# Fitting a nanobody to a DUF2007 protein

The surface this nanobody covers spans one face of a helix, the loop after it and a neighbouring β-sheet edge. It belongs to the target, a DUF2007 domain-containing protein from Flavobacteriaceae. All structures and binding outcomes here are computer predictions, not measurements.

Target sequence: MDEYTRVFTGSSILVNRLCYLLEQANIPFHVKNEKESGRLAGFGTTGDAVELHIFNTDIEQSKEIIENFKKEIEK

Starting nanobody: QLQLVESGGGLVQAGGSLRLSCTASGFVFEMGWFRQGPGKEREFVASIRMASGRTYYADSVKGRFTISRDNAKNTLYLQMNSLKSEDTAVYYCAARQSYYPKGSRDENLYPYWGKGTRVTVSS

Computed backbone of the complex, before any changes:
């Protein structure tokens, strides 16, 4: 049973920046690299497709951080 | 699969210095060094959070060893100064891609390991 949700996918540089913010907030996370997993059957990865996952019980407390980060990088 | 490749080990006289390097093939959250001396269990040496740069050291190496990273090269360094014979060991690079609020020193939270690089400190 999955107890975590993918909340962001991007380059390792962008994921590293988001990890810093989550670490500062003391929020646990798990990172997967799609190259390692072969997770997208039938697709190759184009560049670094790094996935950040948050435990479901932490989604609410992480929500503002993730939303603000997404807005910041979308400029 | 994440791969870690160490380099920089060798023979050095007591009081000398040596710099270890470890390059990761993919994303890492935290990297660190563990070591195993002759007839001893593997022990934590130092670790660094790749994003924040926050560092942790074993008491036995504080003030003598400095851990650092270069995020552009995805590379971990260990500068070892004032080396002692008790620093003789195989040094292993370790990495993890997950953050839990504690456990930086716990080798069981590091799923990825290099082959190790030997450091010998002679008197």
């Amino acid at each position: 049973m999955d107890e975590y949700t993918r909340v962001f996918t991007g380059s390792s540089i962008l994921v590293n920046r988001l990890c810093y913010l989550l670490e500062q907030a003391n929020i646990p996370f798990h990172v997967k690299n799609e190259k390692e997993s072969g997770r997208l059957a039938g697709f190759g990865t184009t560049g670094d497709a790094v996935e950040l996952h948050i435990f479901n019980t932490d989604i609410e407390q992480s929500k503002e951080i993730i939303e603000n980060f997404k807005k910041e990088i979308e400029k | 699969q994440l791969q870690l490749v160490e380099s920089g080990g060798g023979l050095v006289q007591a009081g000398g210095s040596l710099r270890l390097s470890c390059t990761a093939s993919g994303f890492v959250f935290e990297m660190g060094w563990f070591r195993q001396g002759p007839g001893k269990e593997r022990e934590f040496v130092a670790s660094i959070r790749m994003a924040s740069g926050r560092t942790y050291y074993a008491d036995s190496v504080k003030g003598r060893f400095t851990i650092s990273r270069d995020n552009a090269k995805n590379t971990l360094y260990l500068q070892m100064n004032s080396l002692k014979s008790e620093d003789t060991a195989v040094y292993y690079c370790a990495a993890r891609q997950s953050y839990y609020p504690k456990g930086s020193r716990d080798e069981n939270l590091y799923p990825y390991w290099g082959k190790g690089t030997r450091v010998t400190v002679s008197s």

Numbering is sequential along each chain and follows no antibody scheme. Residues belong to the binder unless marked as the target's. Each variant is built on and compared with the baseline, the best design so far, which only an improvement replaces.

## 1. Q97Y+Y99V+P101L

Q97 and Y99 form backbone hydrogen bonds with target V31 and F29 respectively, while P101 rests on target N26 and P28. Keep or toss these changes?

Result: Toss; predicted binding worsens. The binder cannot be placed reliably. Losing the broad tyrosine ring may matter, but the changes cannot be separated.

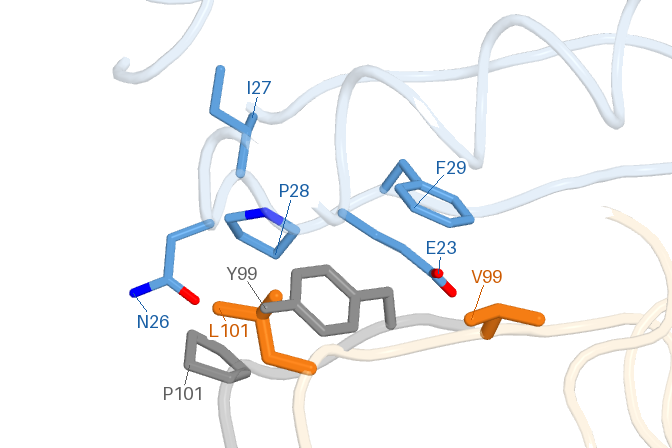
Y99V+P101L near target E23, N26, P28 and F29, with old side chains gray, new ones orange and target residues blue. The close-ups each come from a single predicted structure, whose polar contacts are dashed; the text follows the consensus of the predictions, so the two can differ.

## 2. Y99R

Y99 lies against target E23, N26, I27 and F29, and hydrogen-bonds to target N26. Is binding preserved with arginine?

Result: No, predicted binding is reduced, and no dependable pose emerges. Although arginine could in principle pair with target E23, this site seems to prefer the aromatic ring.

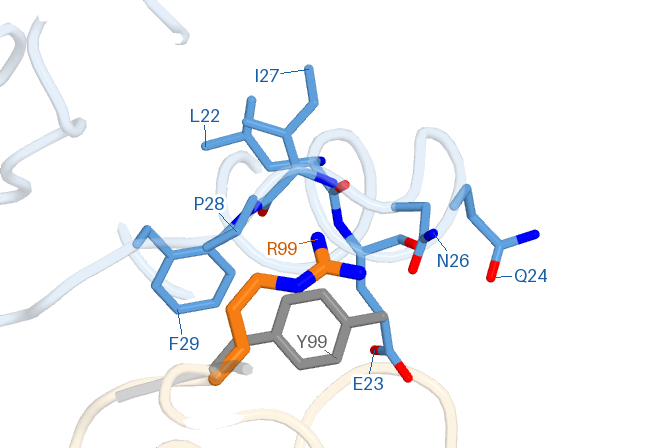
Y99R overlaid on the earlier design's pose, beside target E23, N26, I27 and F29.

## 3. G26S+R49Y+P101Y

G26 grazes target N33, R49 forms a salt bridge with target E23, and P101 meets target N26 and P28. How would you characterise the outcome?

Result: Impaired predicted binding. The new contacts are uncertain. Removing a positive charge or a rigid proline could each contribute.

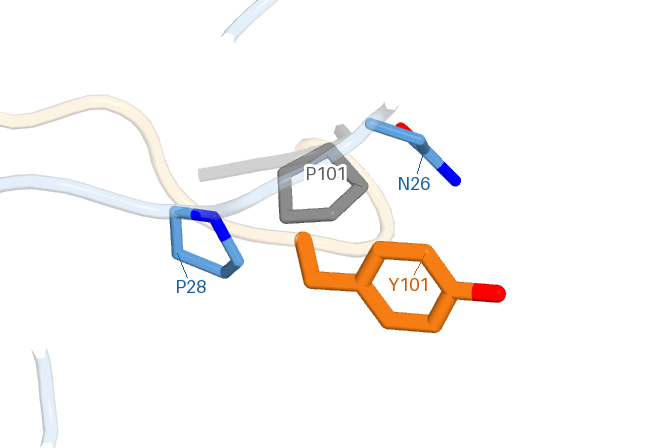
P101Y beside target N26 and P28.

## 4. R49N+S98K

R49 pairs with the negative charge of target E23, and S98 hydrogen-bonds to target H30. Are these changes good or bad for binding?

Result: Bad, the prediction says, and the pose is unresolved. Asparagine cannot form a salt bridge, and lysine may be too long to replace serine's bond.

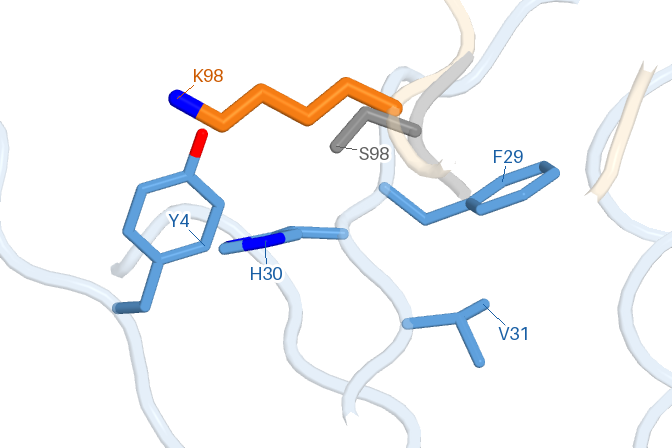
S98K near target Y4, F29, H30 and V31.

## 5. S52A+P101A

S52 touches target Y20, and P101 touches target N26 and P28. True or false: alanines here alter binding very little?

Result: False; predicted binding deteriorates. With no trustworthy placement, the cause is unclear, though replacing proline may loosen the binder's loop.

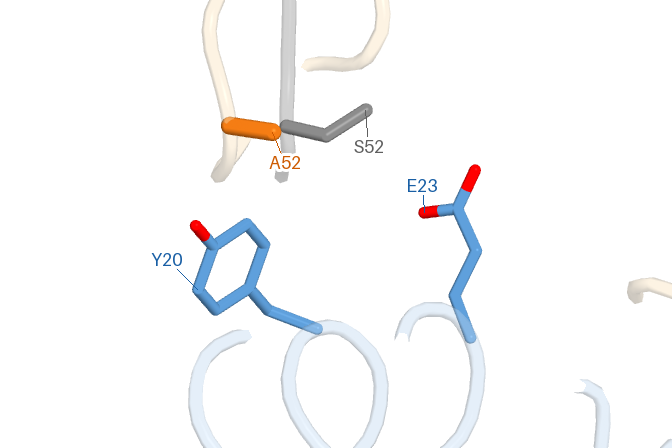
S52A beside target Y20 and E23.

## 6. F27M+S52Y

F27 nestles among target S12, V15, N16, V31 and V50, while S52 meets target Y20. Keep or toss?

Result: Either. Predicted binding is about the same, so the baseline stays. M27 retains only target V31 and V50 from that patch but adds a backbone hydrogen bond to target N33. Y52 still meets target Y20. Gains and losses may cancel.

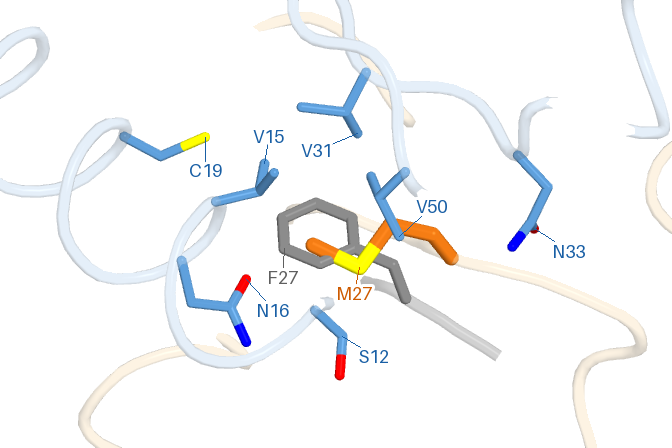
F27M among target S12, V15, N16, V31, N33 and V50.

## 7. A51I

A51 sits against target N16 on the helix. Is binding preserved with the bulkier isoleucine?

Result: Yes, essentially preserved in the prediction, and the baseline stands. I51 also reaches target Y20, but F27 loses contact with target V15, N16 and V50, perhaps offsetting the gain.

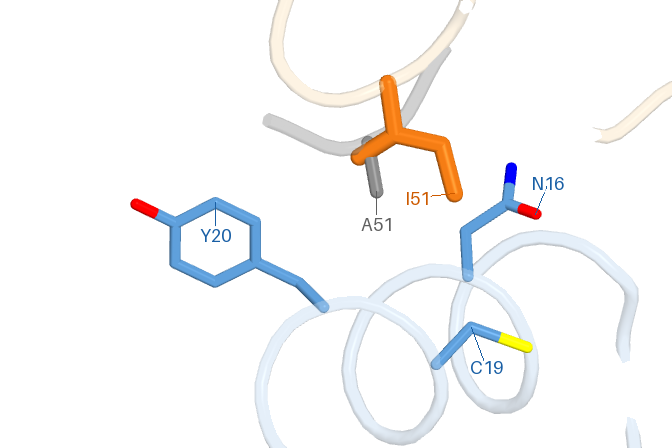
A51I beside target N16, C19 and Y20.

## 8. Q97M

Q97 leans on target V31, and their backbones are hydrogen-bonded. How would you characterise binding with methionine here?

Result: Improved predicted binding, so Q97M joins the baseline. M97 makes the same contacts, which leaves the gain unexplained. A flexible, nonpolar chain may suit the valine better than a polar amide does.

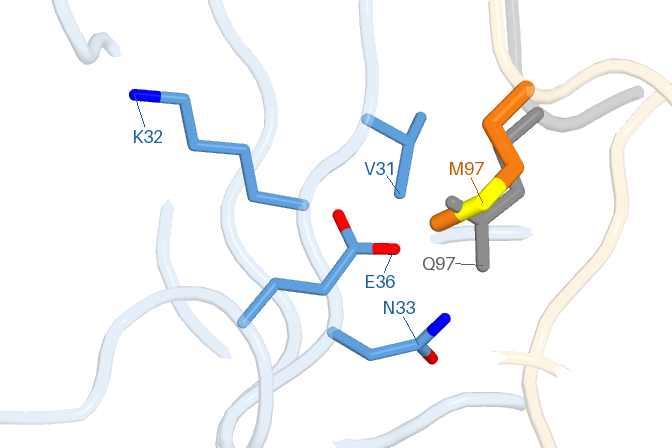
Q97M near target V31, K32, N33 and E36.

## 9. M50S+S98T

M50 has no lasting contact with the target, while S98 hydrogen-bonds to target H30. Good or bad for binding?

Result: Good, with a large predicted gain; both changes carry forward. S50 hydrogen-bonds to target N16, and T98 keeps its bond while reaching target F55, plausibly through its extra methyl group. A51 gains a backbone bond to target N16 and contact with target C19, and Y99 bonds to the backbone of target E23. Binder F29 leaves target E23, and Y100 leaves target F55. The smaller S50 may let its loop settle against the helix, but neither change is isolated.

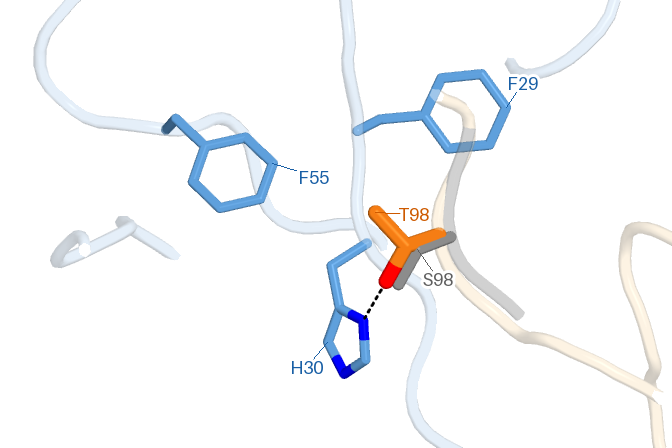
S98T beside target F29, H30 and F55.

## 10. G26N+F29Y+A51S

G26 brushes target N33, and binder F29 rests on target F29. A51 touches target N16, C19 and Y20, with a backbone bond to the first. True or false: these changes alter binding very little?

Result: False; predicted binding improves, and all three enter the baseline. Binder N26 settles against target N33, Y29 contacts target C19 and F29, and S51 keeps target C19 and Y20. Both Y29 and S51 hydrogen-bond to target E23, whose carboxylate suits hydroxyl donors. Together these gains apparently outweigh losing F27's contact with target V15, S52's bond to target E23 and Y99's bond to target N26.

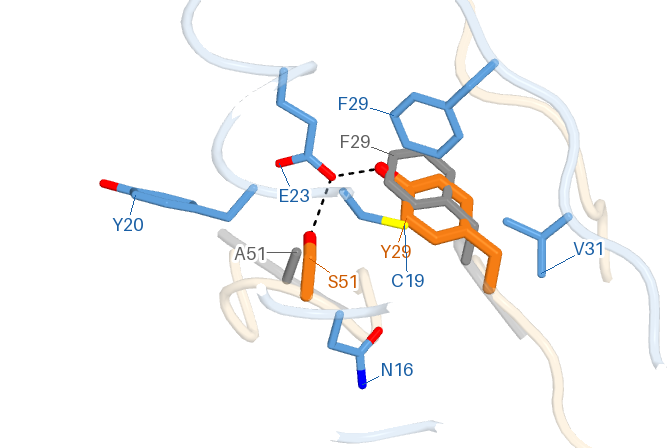
F29Y+A51S near target C19, Y20, E23 and F29.

## 11. S50W+M97N+T98S

S50 hydrogen-bonds to target N16, M97 lies along target V31, and T98 engages target H30 and F55. Keep or toss?

Result: Toss; predicted binding worsens sharply. W50 hardly reaches target N16, and S98 loses target F55. New hydrogen bonds, including one from N97 to the backbone of target V31, do not appear to compensate. Adding polar contacts need not improve an interface.

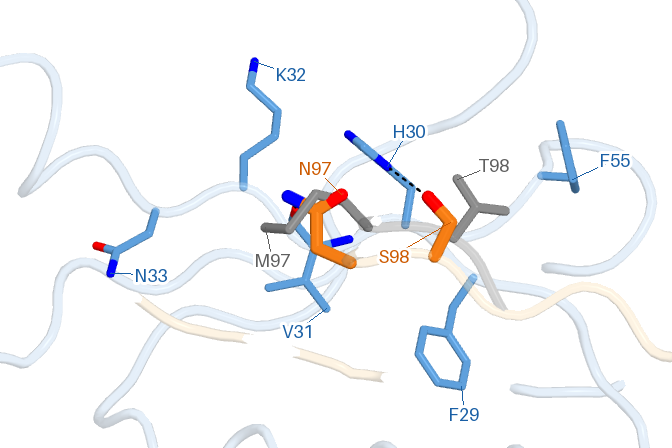
M97N+T98S near target H30, V31, N33 and F55.

## 12. Y29N+P101Y

Y29 touches target C19 and F29 and bonds to target E23, while P101 meets target N26 and P28. Is binding preserved?

Result: No, predicted binding is greatly reduced, with no reliable pose. Asparagine may be too short to stand in for the ring, and tyrosine may fit poorly in proline's place.

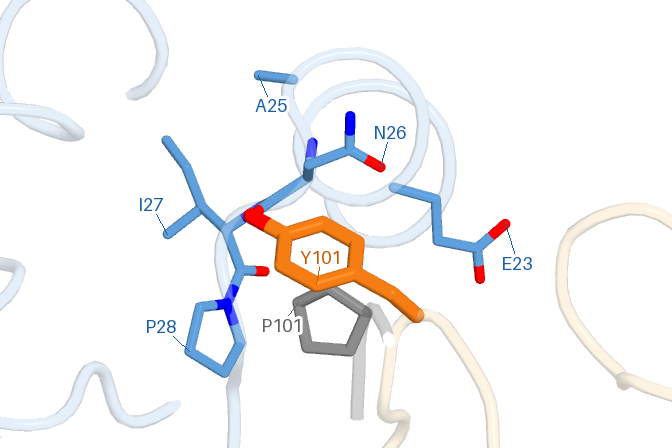
P101Y overlaid on the earlier design's pose, near target N26, I27 and P28.

## 13. M97I+P101V

M97 pairs its backbone with target V31, and P101 sits by target N26 and P28. How would you characterise the effect of these nonpolar swaps?

Result: Severely impaired predicted binding. The binder's position becomes uncertain. Both new side chains branch close to the backbone, so shape may matter as much as hydrophobicity at one or both sites.

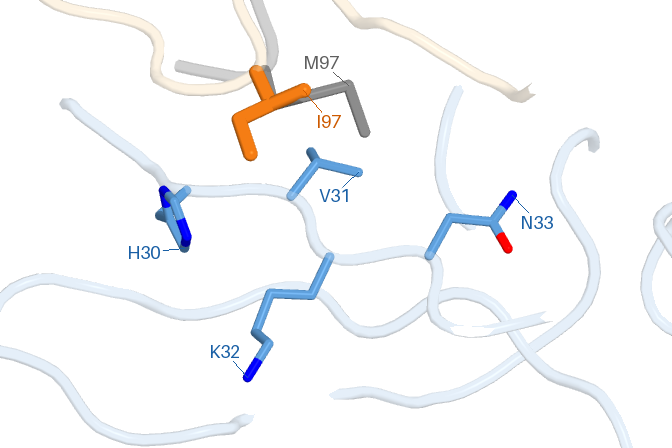
M97I beside target H30, V31, K32 and N33.

## 14. S51I+S52R+Y99R

S51 bonds to target E23, both serines touch target Y20, and Y99 spans target E23, N26, I27 and F29. Good or bad for binding?

Result: Bad, by a wide predicted margin, and no convincing complex emerges. Y99R is unfavorable alone in variant 2, making it a likely contributor, though the serine changes may add to the loss.

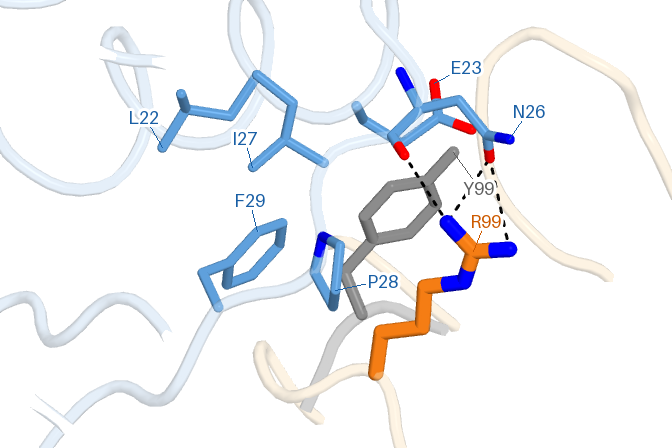
Y99R among target E23, N26, I27 and F29.

## 15. N26G+T98K

Binder N26 rests on target N33, while T98 bonds to target H30 and touches target F55. True or false: these changes make very little difference?

Result: False; predicted binding deteriorates greatly. G26 only skims target N33. K98 lies against target H30 without the hydrogen bond, and Y100 takes over contact with target F55. Y99 loses target N26 and P101 loses target P28, suggesting that lysine disturbs their loop, although its effect is not isolated.

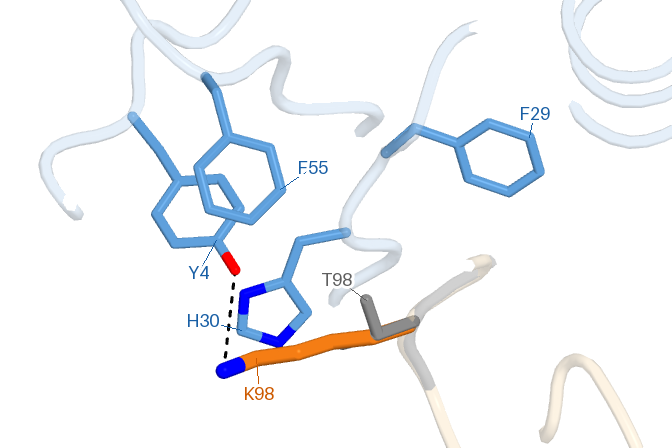
T98K near target Y4, F29, H30 and F55.

## 16. S51T+S52G+Y99L

S51 meets target C19, Y20 and E23, S52 meets target Y20, and Y99 covers the target's helix end and following loop. Keep or toss?

Result: Toss; predicted binding falls steeply, and the contacts cannot be assigned. Leucine may be a poor substitute for a flat ring, but the changes at 51 and 52 could share the blame.

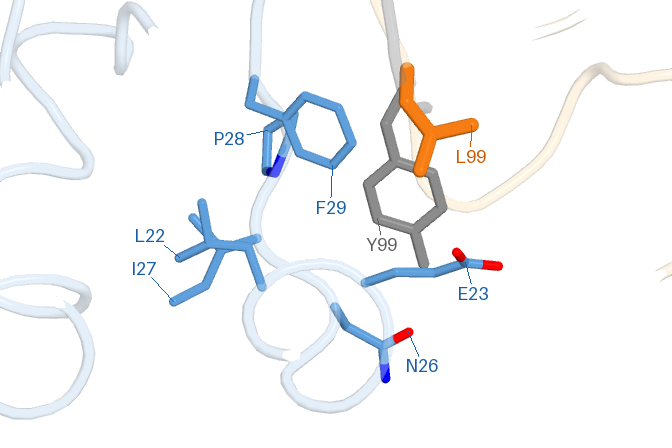
Y99L among target E23, N26, I27 and F29.

## 17. Y29H

Y29 lies against target C19 and F29 and hydrogen-bonds to target E23. Is binding preserved with a smaller aromatic ring?

Result: No, predicted binding is much reduced. H29 keeps target F29 but loses target C19 and E23, and Y99 slips off target N26. This single change suggests that tyrosine's reach and hydroxyl matter beyond aromatic character.

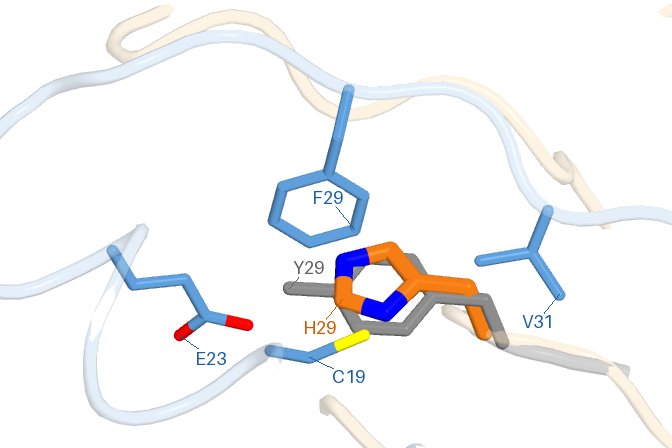
Y29H beside target C19, E23, F29 and V31.

## 18. R49S+S51G

R49 forms a salt bridge with target E23. S51 hydrogen-bonds to the same glutamate and touches target C19 and Y20. How would you characterise the outcome?

Result: Impaired predicted binding. S49 and S52 now hydrogen-bond to target E23, but G51 makes only glancing contact with the helix, and P101 loses target P28. Neutral hydrogen bonds probably cannot replace both the charge pair and the close fit.

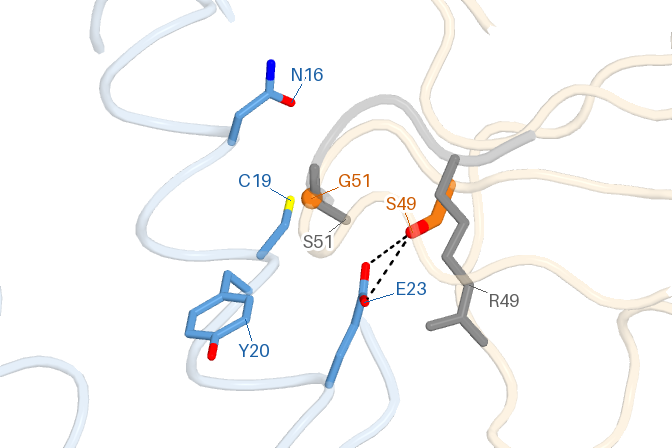
R49S+S51G near target N16, C19, Y20 and E23.

## 19. Y29F+S50H+P101Q

Y29 and S50 hydrogen-bond to target E23 and N16 respectively, while P101 rests on target N26 and P28. Good or bad for binding?

Result: Bad, with a large predicted loss. Binder F29 retains only target F29, and H50 touches target N16 without bonding. Q101 bonds to the backbone of target N26 but leaves target P28. The missing hydroxyls are a plausible cause, as is the missing proline.

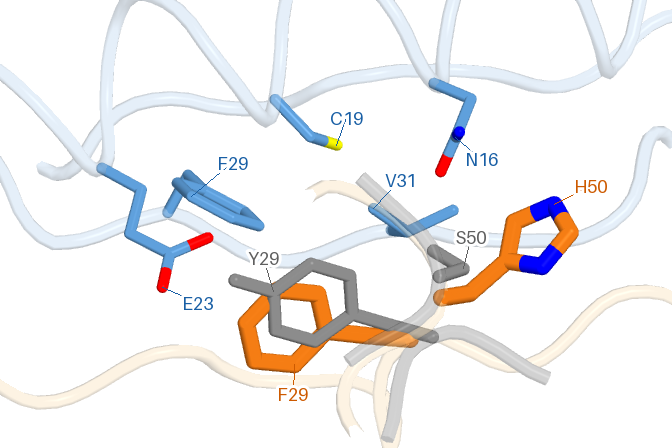
Y29F+S50H near target N16, C19, E23 and F29.

## What this target wants from a binder

The best design is variant 10, which carries G26N+F29Y+M50S+A51S+Q97M+S98T. Its interface is confidently modelled, and its predicted binding is far better than the starting nanobody's.

Final sequence: QLQLVESGGGLVQAGGSLRLSCTASNFVYEMGWFRQGPGKEREFVASIRSSSGRTYYADSVKGRFTISRDNAKNTLYLQMNSLKSEDTAVYYCAARMTYYPKGSRDENLYPYWGKGTRVTVSS

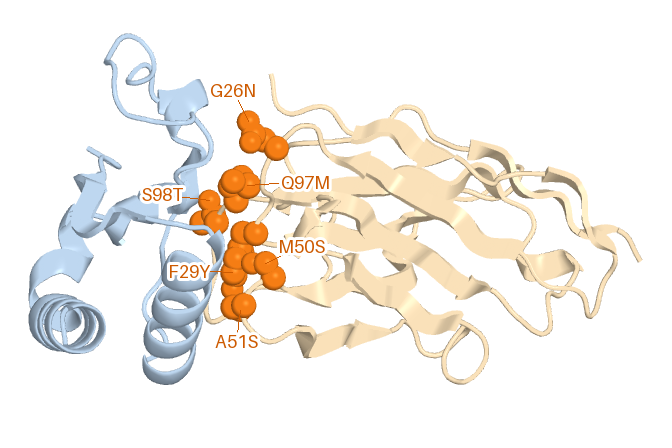
The whole final complex, with the target pale blue, the binder pale orange and side chains that differ from the start as orange spheres.

Along the helix, the predictions favor surrounding target E23 with a positive charge from R49 and hydroxyls from Y29 and S51, while a small S50 bonds to target N16. Tyrosine at 29, which also covers target C19 and F29, has the most direct support.

Along the sheet edge, they favor backbone pairing through positions 97 and 99. Flexible, nonpolar M97 suits target V31, compact T98 links target H30 and F55, and aromatic Y99 lies across the target's loop. Beside it, P101 seems worth retaining: every variant replacing it fares worse, although none changes it alone. Binder N26 and F27 extend the interface to target N33 and the patch around target V31 and V50.

Positions 27, 51 and 52 show some tolerance, at least in the starting design. The predictions disfavor replacing Y29 or Y99. On the weaker evidence of combined changes, they also disfavor removing R49's charge, adding bulk at 50 or placing lysine at 98.